Mutating a minibinder against a CheW-like domain

The target was a CheW-like domain-containing protein from Chromatiaceae.

Target sequence: MSPQGALELVLFRWGTLELALPRDRVQALEADRDPCQPSIGDLLGLPAAAPGLMRLLLVAGPDGTLRIRVQEPVTRVRLPAAAIHPLPPLLAARLRLPWVRALAHRPGQGPGVLTVILDPVGPGTPC

Starting binder sequence: MSKENLKEILRLMFDPEDAKAGMKYLEKKEFKDSGEMIDFVLNFGNTEEGKKAIEEAKKELEKEQ

Structure prediction before any mutation:
């Protein structure tokens, strides 16, 4: 994560949630040709998404590449560091979902919508 | 301003009891901008108002049992 300048993110949705991964965690973006792979909803314990087009993300995890299905569209954005608000350490230590690293509000995003930045390789993982 | 997205974020991040407390507190809160919403999520268990809301929500849940 680059605390100066900006962070590049791969952005996608799941239901009403707007989610993102750091770009450097995303190794590849492929067509979703095998529905047997878990969705981001499965991994986060979220309800199934409405029917629609999906993509497959190949994501660097703590034990190798994760194959994760997400809803289209999948876009790449660049956010200034000032728009990214990392979780305080005490909060991060007590999360139900340990992948959550930060919250952000993107320019032009509606006032009731935040982006949740995830990282399967957390601060306690070697990096 | 819709609070439904913020409720989903609380459900994603927190244990059910804490998320329920946060959602009750959220219903009473008005936000001027997204910065206030982020501050709310990151700090609601650490502010005096948030601590009181969590205690009140936990007491209400105990009465419902």
């Amino acid at each position: 994560m680059s605390p100066q300048g900006a962070l590049e993110l791969v952005l996608f949705r799941w239901g009403t949630l707007e989610l993102a991964l750091p770009r450097d965690r995303v190794q590849a973006l492929e067509a979703d040709r095998d529905p047997c792979q878990p969705s981001i909803g499965d991994l986060l314990g979220l309800p199934a998404a409405a029917p629609g087009l999906m993509r497959l993300l190949l994501v660097a995890g703590p034990d190798g590449t994760l194959r994760i299905r997400v809803q289209e569209p999948v876009t790449r954005v660049r956010l200034p560091a000032a728009a990214i608000h990392p979780l305080p350490p005490l909060l991060a230590a007590r999360l139900r979902l340990p992948w959550v690293r930060a919250l952000a509000h993107r320019p032009g995003q509606g006032p009731g919508v935040l982006t949740v930045i995830l990282d399967p390789v957390g601060p306690g993982t070697p990096c | 301003m819709s609070k439904e997205n913020l409720k989903e974020i609380l459900r994603l991040m927190f244990d059910p009891e804490d998320a329920k407390a946060g959602m009750k507190y959220l219903e009473k809160k008005e936000f001027k901008d997204s910065g206030e919403m982020i501050d709310f999520v990151l700090n609601f268990g650490n502010t005096e108002e948030g601590k009181k809301a969590i205690e009140e929500a936990k007491k209400e849940l105990e009465k419902e049992q």

All structures and all effects of mutations were computed predictions, not measurements.

1. The first design changed the binder's E to D at position 8, M to R at 13 and L to A at 42. E8 had touched target L17, M13 had lain against target L87, L95 and V100, and L42 against target L87 and P88. This form was predicted to bind worse than the starting sequence, which remained the template for further mutations. D8 kept its contact, but R13 left target L95 and V100 for L90 and the backbone of P88, and A42 reached only P88. A charge among nonpolar residues and thinner packing were both plausible costs.

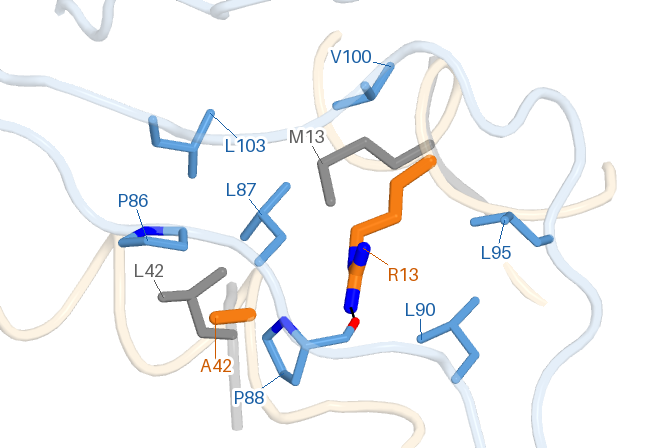
M to R at position 13 and L to A at 42 near target L87, P88 and L95, with old side chains gray, new ones orange and target residues blue. The close-ups each come from a single predicted structure, whose polar contacts are dashed; some don't hold up in repeat predictions, and the text doesn't count them.

2. Next came E to K at position 8 and I to L at 38. E8 had rested on target L17, and I38, in helix 3, on target H85, L103, A104 and L114. The pair impaired predicted binding and was dropped. The binder could not be placed reliably, so no contacts showed whether the reversed charge or the altered branching was responsible.

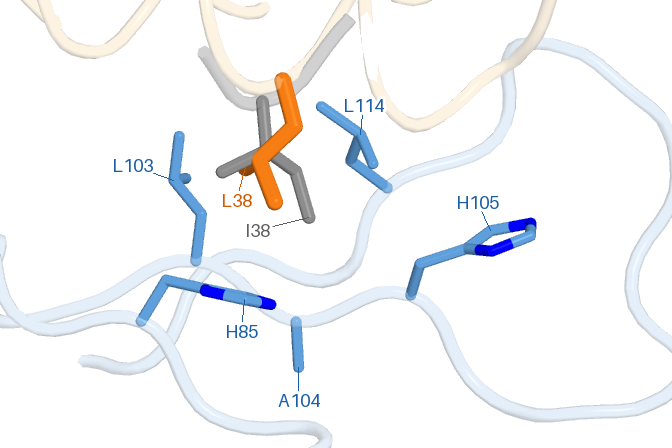
I to L at position 38, beside target H85, L103 and L114.

3. This design combined F to M at position 14 with I to T at 38. F14, in the loop after helix 1, had touched target L91, while I38 had covered the patch around target L103 and L114. The mutations weakened the modelled interaction and were not kept. No dependable complex emerged, though a small, polar threonine may have suited those leucines poorly.

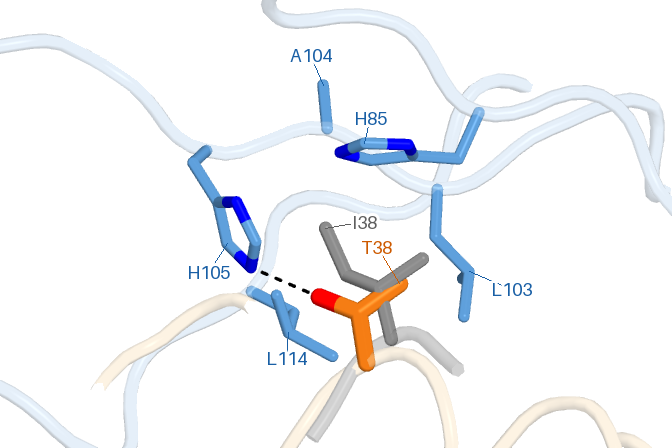
I to T at position 38, with target H85, L103 and L114.

4. E to A at position 8 was paired with L to Y at 42. The old side chains had met target L17 and target L87 and P88, respectively. The pair was a gain for predicted binding and became the template. A8 still touched L17, while Y42 hydrogen-bonded to the backbone of target H85 and L103 and packed against both, as well as P86, L87, P88 and L91. Tyrosine offers a broad ring for nonpolar surfaces and a hydroxyl for exposed backbone, which probably helped, although its effect was not separated from that of A8.

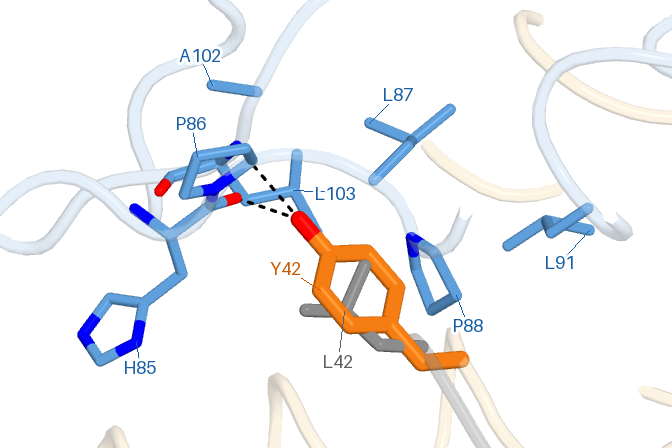
L to Y at position 42, among target H85, P86, L87, P88 and L103.

5. The next mutations were S to Y at position 2 and M to F at 37. S2, near the binder's N terminus, had grazed target P111 and G112, and M37, in helix 3, had leaned on G112. Computed affinity fell, so the template stood. Y2 settled on target G112 and F37 on L114, while binder V41 lost target L103. The rigid rings may have disturbed neighboring packing.

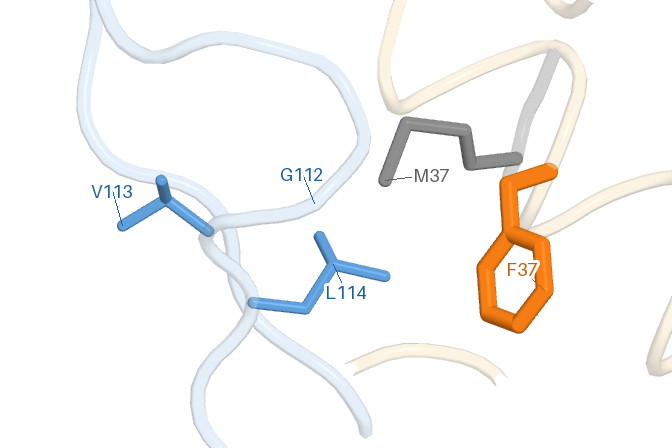
M to F at position 37, near target G112, V113 and L114.

6. Helix 3 received M to I at position 37 and I to M at 38. M37 had contacted target G112, and I38 target H85, L103 and L114. In the prediction, this form performed worse than the template and was set aside. Target L114 now met I37 and no longer touched position 38, and binder Y42 lost target L91. Reaching L114 from the adjacent position was perhaps no substitute for the fit of I38.

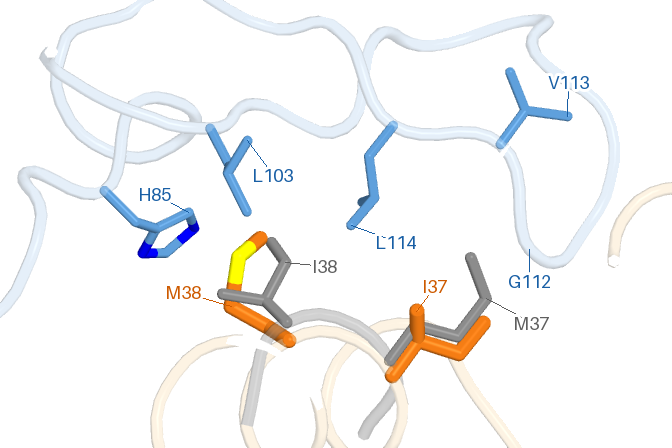
M to I at position 37 and I to M at 38, with target H85, L103, G112 and L114.

7. This design carried D to E at position 18 and N to H at 43. D18, in helix 2, had formed a salt bridge with target R94, whereas N43, in helix 3, had no consistent partner. The pair improved predicted binding and became the template. E18 preserved the bridge, H43 brushed target P88, and binder R11 lost a backbone hydrogen bond to target R96. The longer glutamate may have reached the arginine more comfortably, but the contacts did not clearly explain the gain.

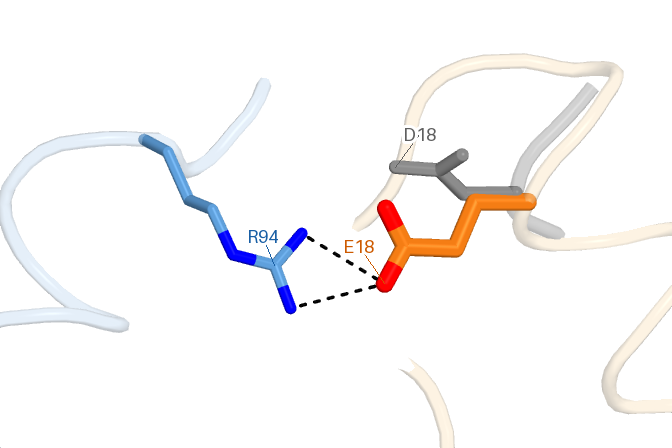
D to E at position 18, beside target R94.

8. M to A at position 13 came with E to P at 18. M13 had packed against target L95 and V100 and shared a backbone hydrogen bond with R96, and E18 had paired with target R94. The mutations greatly weakened the predicted interaction and were discarded. The binder's placement was uncertain. Alanine removed most of a hydrophobic side chain, and proline removed a charge and may have distorted helix 2, so either could have been costly.

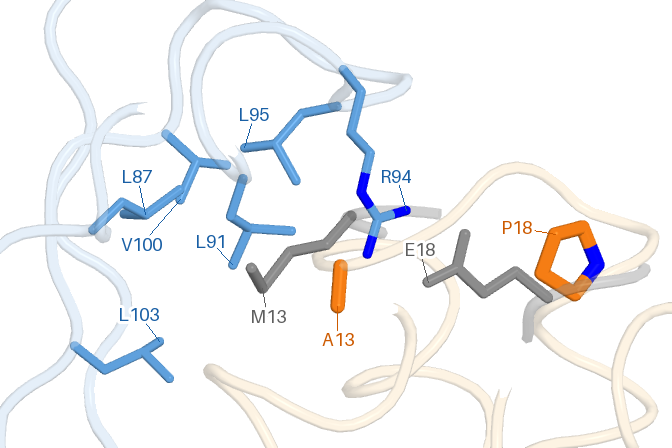
M to A at position 13 and E to P at 18, laid onto the template's pose near target R94, L95 and V100.

9. Three mutations followed: N to Q at position 5, V to L at 41 and Y to L at 42. N5, in helix 1, had hydrogen-bonded to the backbone of target T16 and L114 and touched V113. V41 had met target L103, and Y42 had bonded to target H85 and L103. The set was a loss for computed binding and was not adopted. Q5 kept its hydrogen bonds but lost V113, and L41 still met L103. L42 gave up the tyrosine's hydrogen bonds and its packing on target H85, P86 and L91, a likely part of the cost.

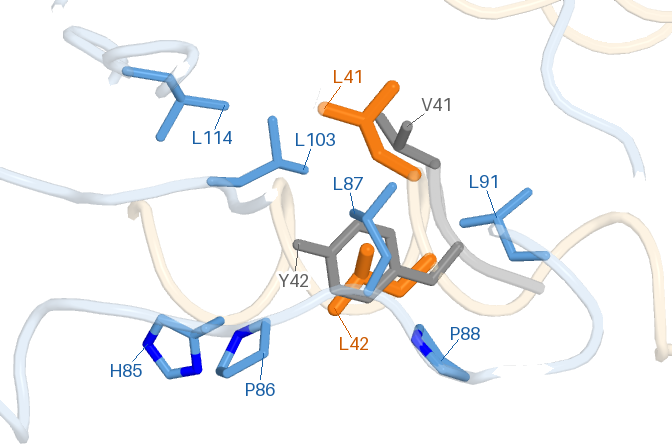
V to L at position 41 and Y to L at 42, with target H85, L87, P88 and L103.

10. This design joined N to T at position 5, M to P at 13 and E to D at 18. N5 had bonded to target T16 and L114, M13 to the backbone of target R96, and E18 to target R94. Expected affinity fell sharply, leaving the template unchanged. There was no trustworthy pose to inspect. Proline lacks a backbone NH and may have upset the end of helix 1, while the shorter threonine and aspartate may have reached their partners less well.

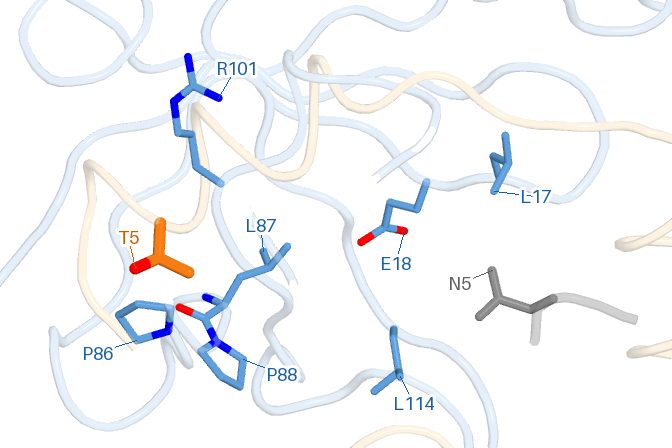
N to T at position 5, laid onto the template's pose, with target L17, E18 and L114.

11. Helix 1 received L to R at position 6 and I to V at 9. Both old residues had touched target L114, and I9 also V116. This form was predicted to perform far worse than the template and was dropped. Its position on the target was unresolved, but adding a charge and trimming a side chain plausibly spoiled a hydrophobic contact.

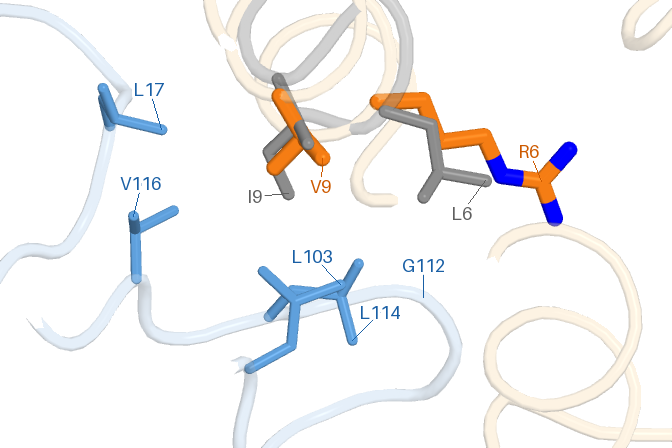
L to R at position 6 and I to V at 9, near target L114 and V116.

12. The next design changed L to A at position 26, D to N at 33 and S to A at 34. L26, in helix 2, and D33, in the following loop, had made no lasting target contact, while S34, in helix 3, had rested on target H105. The trio greatly improved predicted binding and became the template. A34 stayed on H105, A26 and N33 remained off the interface, and binder L6 lost target L114, so the contacts did not explain the gain. Alanine's preference for helices or the removal of a negative charge might have contributed.

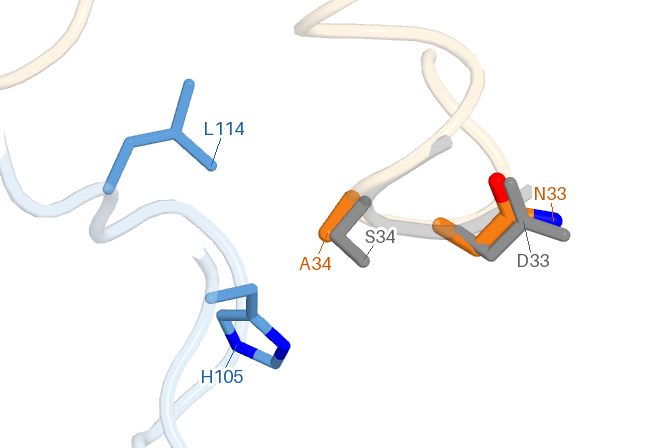
D to N at position 33 and S to A at 34, with target H105 and L114.

13. N to W at position 5 was combined with Y to W at 42. Both old side chains had hydrogen-bonded to the target's backbone, N5 at T16 and L114, and Y42 at H85 and L103. The mutations severely weakened the modelled interaction and were not kept. No reliable arrangement was found. Tryptophan was probably too bulky at one or both sites, and unlikely to reproduce those bonds.

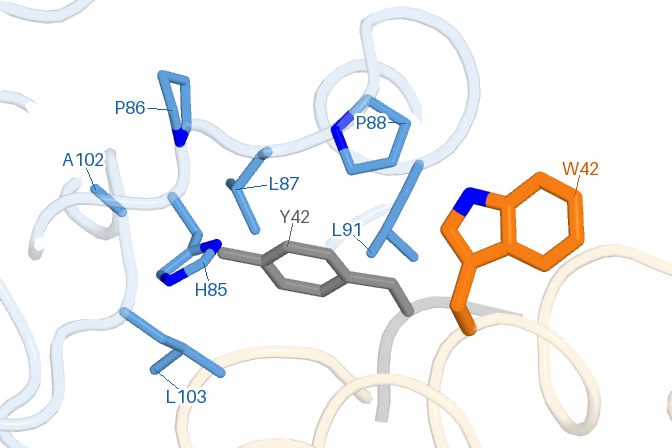
Y to W at position 42, laid onto the template's pose among target H85, P88 and L103.

14. This design paired N to Q at position 5 with D to K at 15. N5 had bridged target T16 and L114, and the loop residue D15 had skimmed target R96. The pair was a loss for predicted binding, and the template stood. Q5 bonded to L114 but no longer to T16, and K15 lay at the edge of target R94 and R96. The longer amide may have fitted less well, and the arginines may have repelled the lysine.

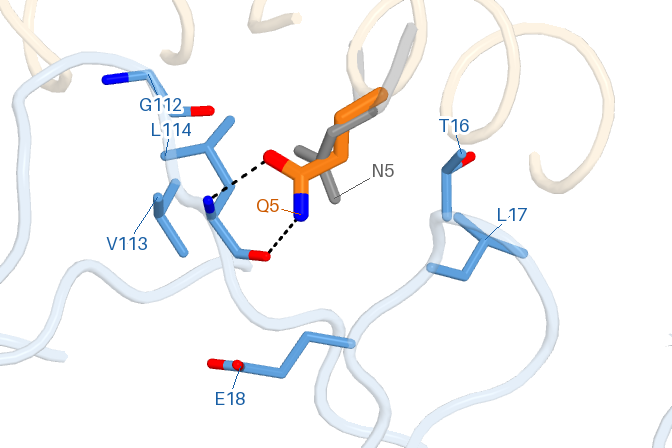
N to Q at position 5, beside target T16, V113 and L114.

15. E to Y at position 4 came with I to L at 38. E4, in helix 1, had touched target T16, and I38 target H85, L103 and L114. Computed affinity fell steeply, and neither mutation was carried forward. Y4 moved to target V113, L38 lost target L114, and binder F14 lost target L95. Methionine at 38 had also lost L114, suggesting that isoleucine's shape mattered, though Y4 could have shared the blame.

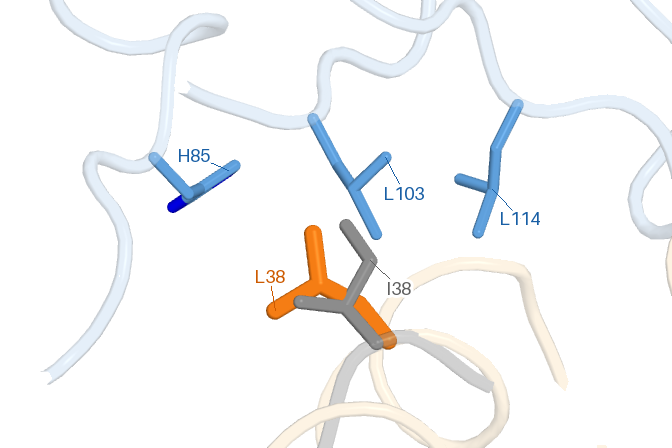
I to L at position 38, near target H85, L103 and L114.

16. N to Q at position 5 and D to K at 15 were joined by M to I at 23. N5 had bonded to target T16 and L114, D15 had grazed target R96, and M23, in helix 2, had no regular target contact. This form was predicted to bind worse than the template and was set aside. Again Q5 lost the bond to T16 and K15 lay near the target's arginines, while I23 stayed off the interface. The drawbacks suspected in design 14 probably persisted.

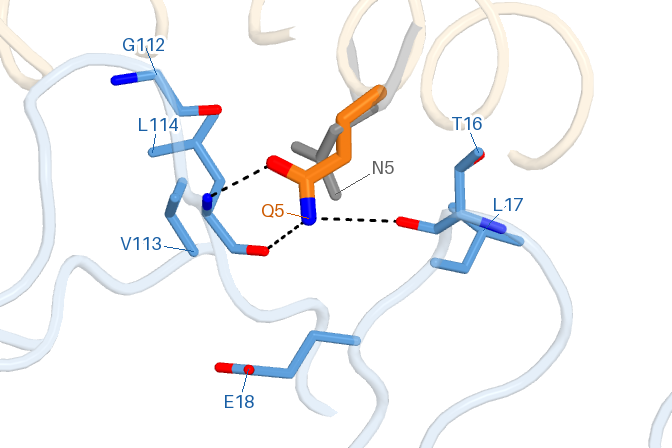
N to Q at position 5, with target T16, V113 and L114.

Design 12 was the best overall, with a confidently modelled interface and far better predicted binding than the start. It carried A8 and Y42 from design 4, E18 and H43 from design 7, and its own A26, N33 and A34.

Final binder sequence: MSKENLKAILRLMFDPEEAKAGMKYAEKKEFKNAGEMIDFVYHFGNTEEGKKAIEEAKKELEKEQ

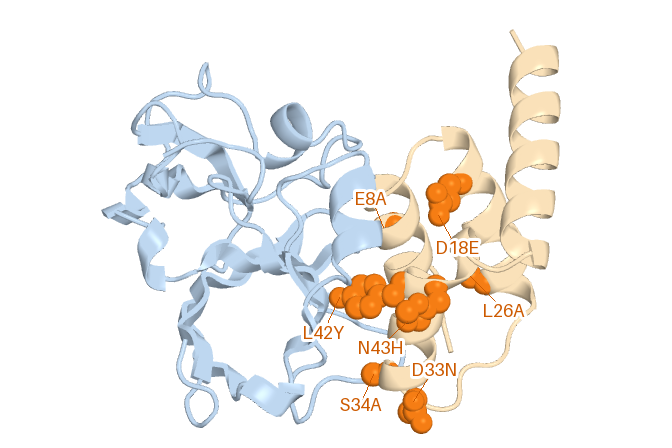
The final complex, with the target pale blue, the binder pale orange and side chains that differ from the start as orange spheres.

The predictions favored a mostly hydrophobic face with hydrogen bonds to the target's backbone, although mutations always came in groups, so each positional preference was an inference. In binder helix 1, they favored a short amide at position 5 to bridge target T16 and L114. Nonpolar I9, L12, M13 and the adjacent F14 covered the target's leucines and valines, with backbone bonding to target R96. An acidic residue at 18 paired with target R94. In helix 3, the favored residues were alanine at 34 against target H105, methionine at 37 and isoleucine at 38 over target L114, valine at 41 on target L103, and tyrosine at 42 bonded to target H85 and L103.

The predictions disfavored designs with proline at binder position 13 or 18, tryptophan at 5 and 42, a positive charge at 6, 8, 13 or 15, or any tested replacement of N5, M13, M37, I38 or Y42.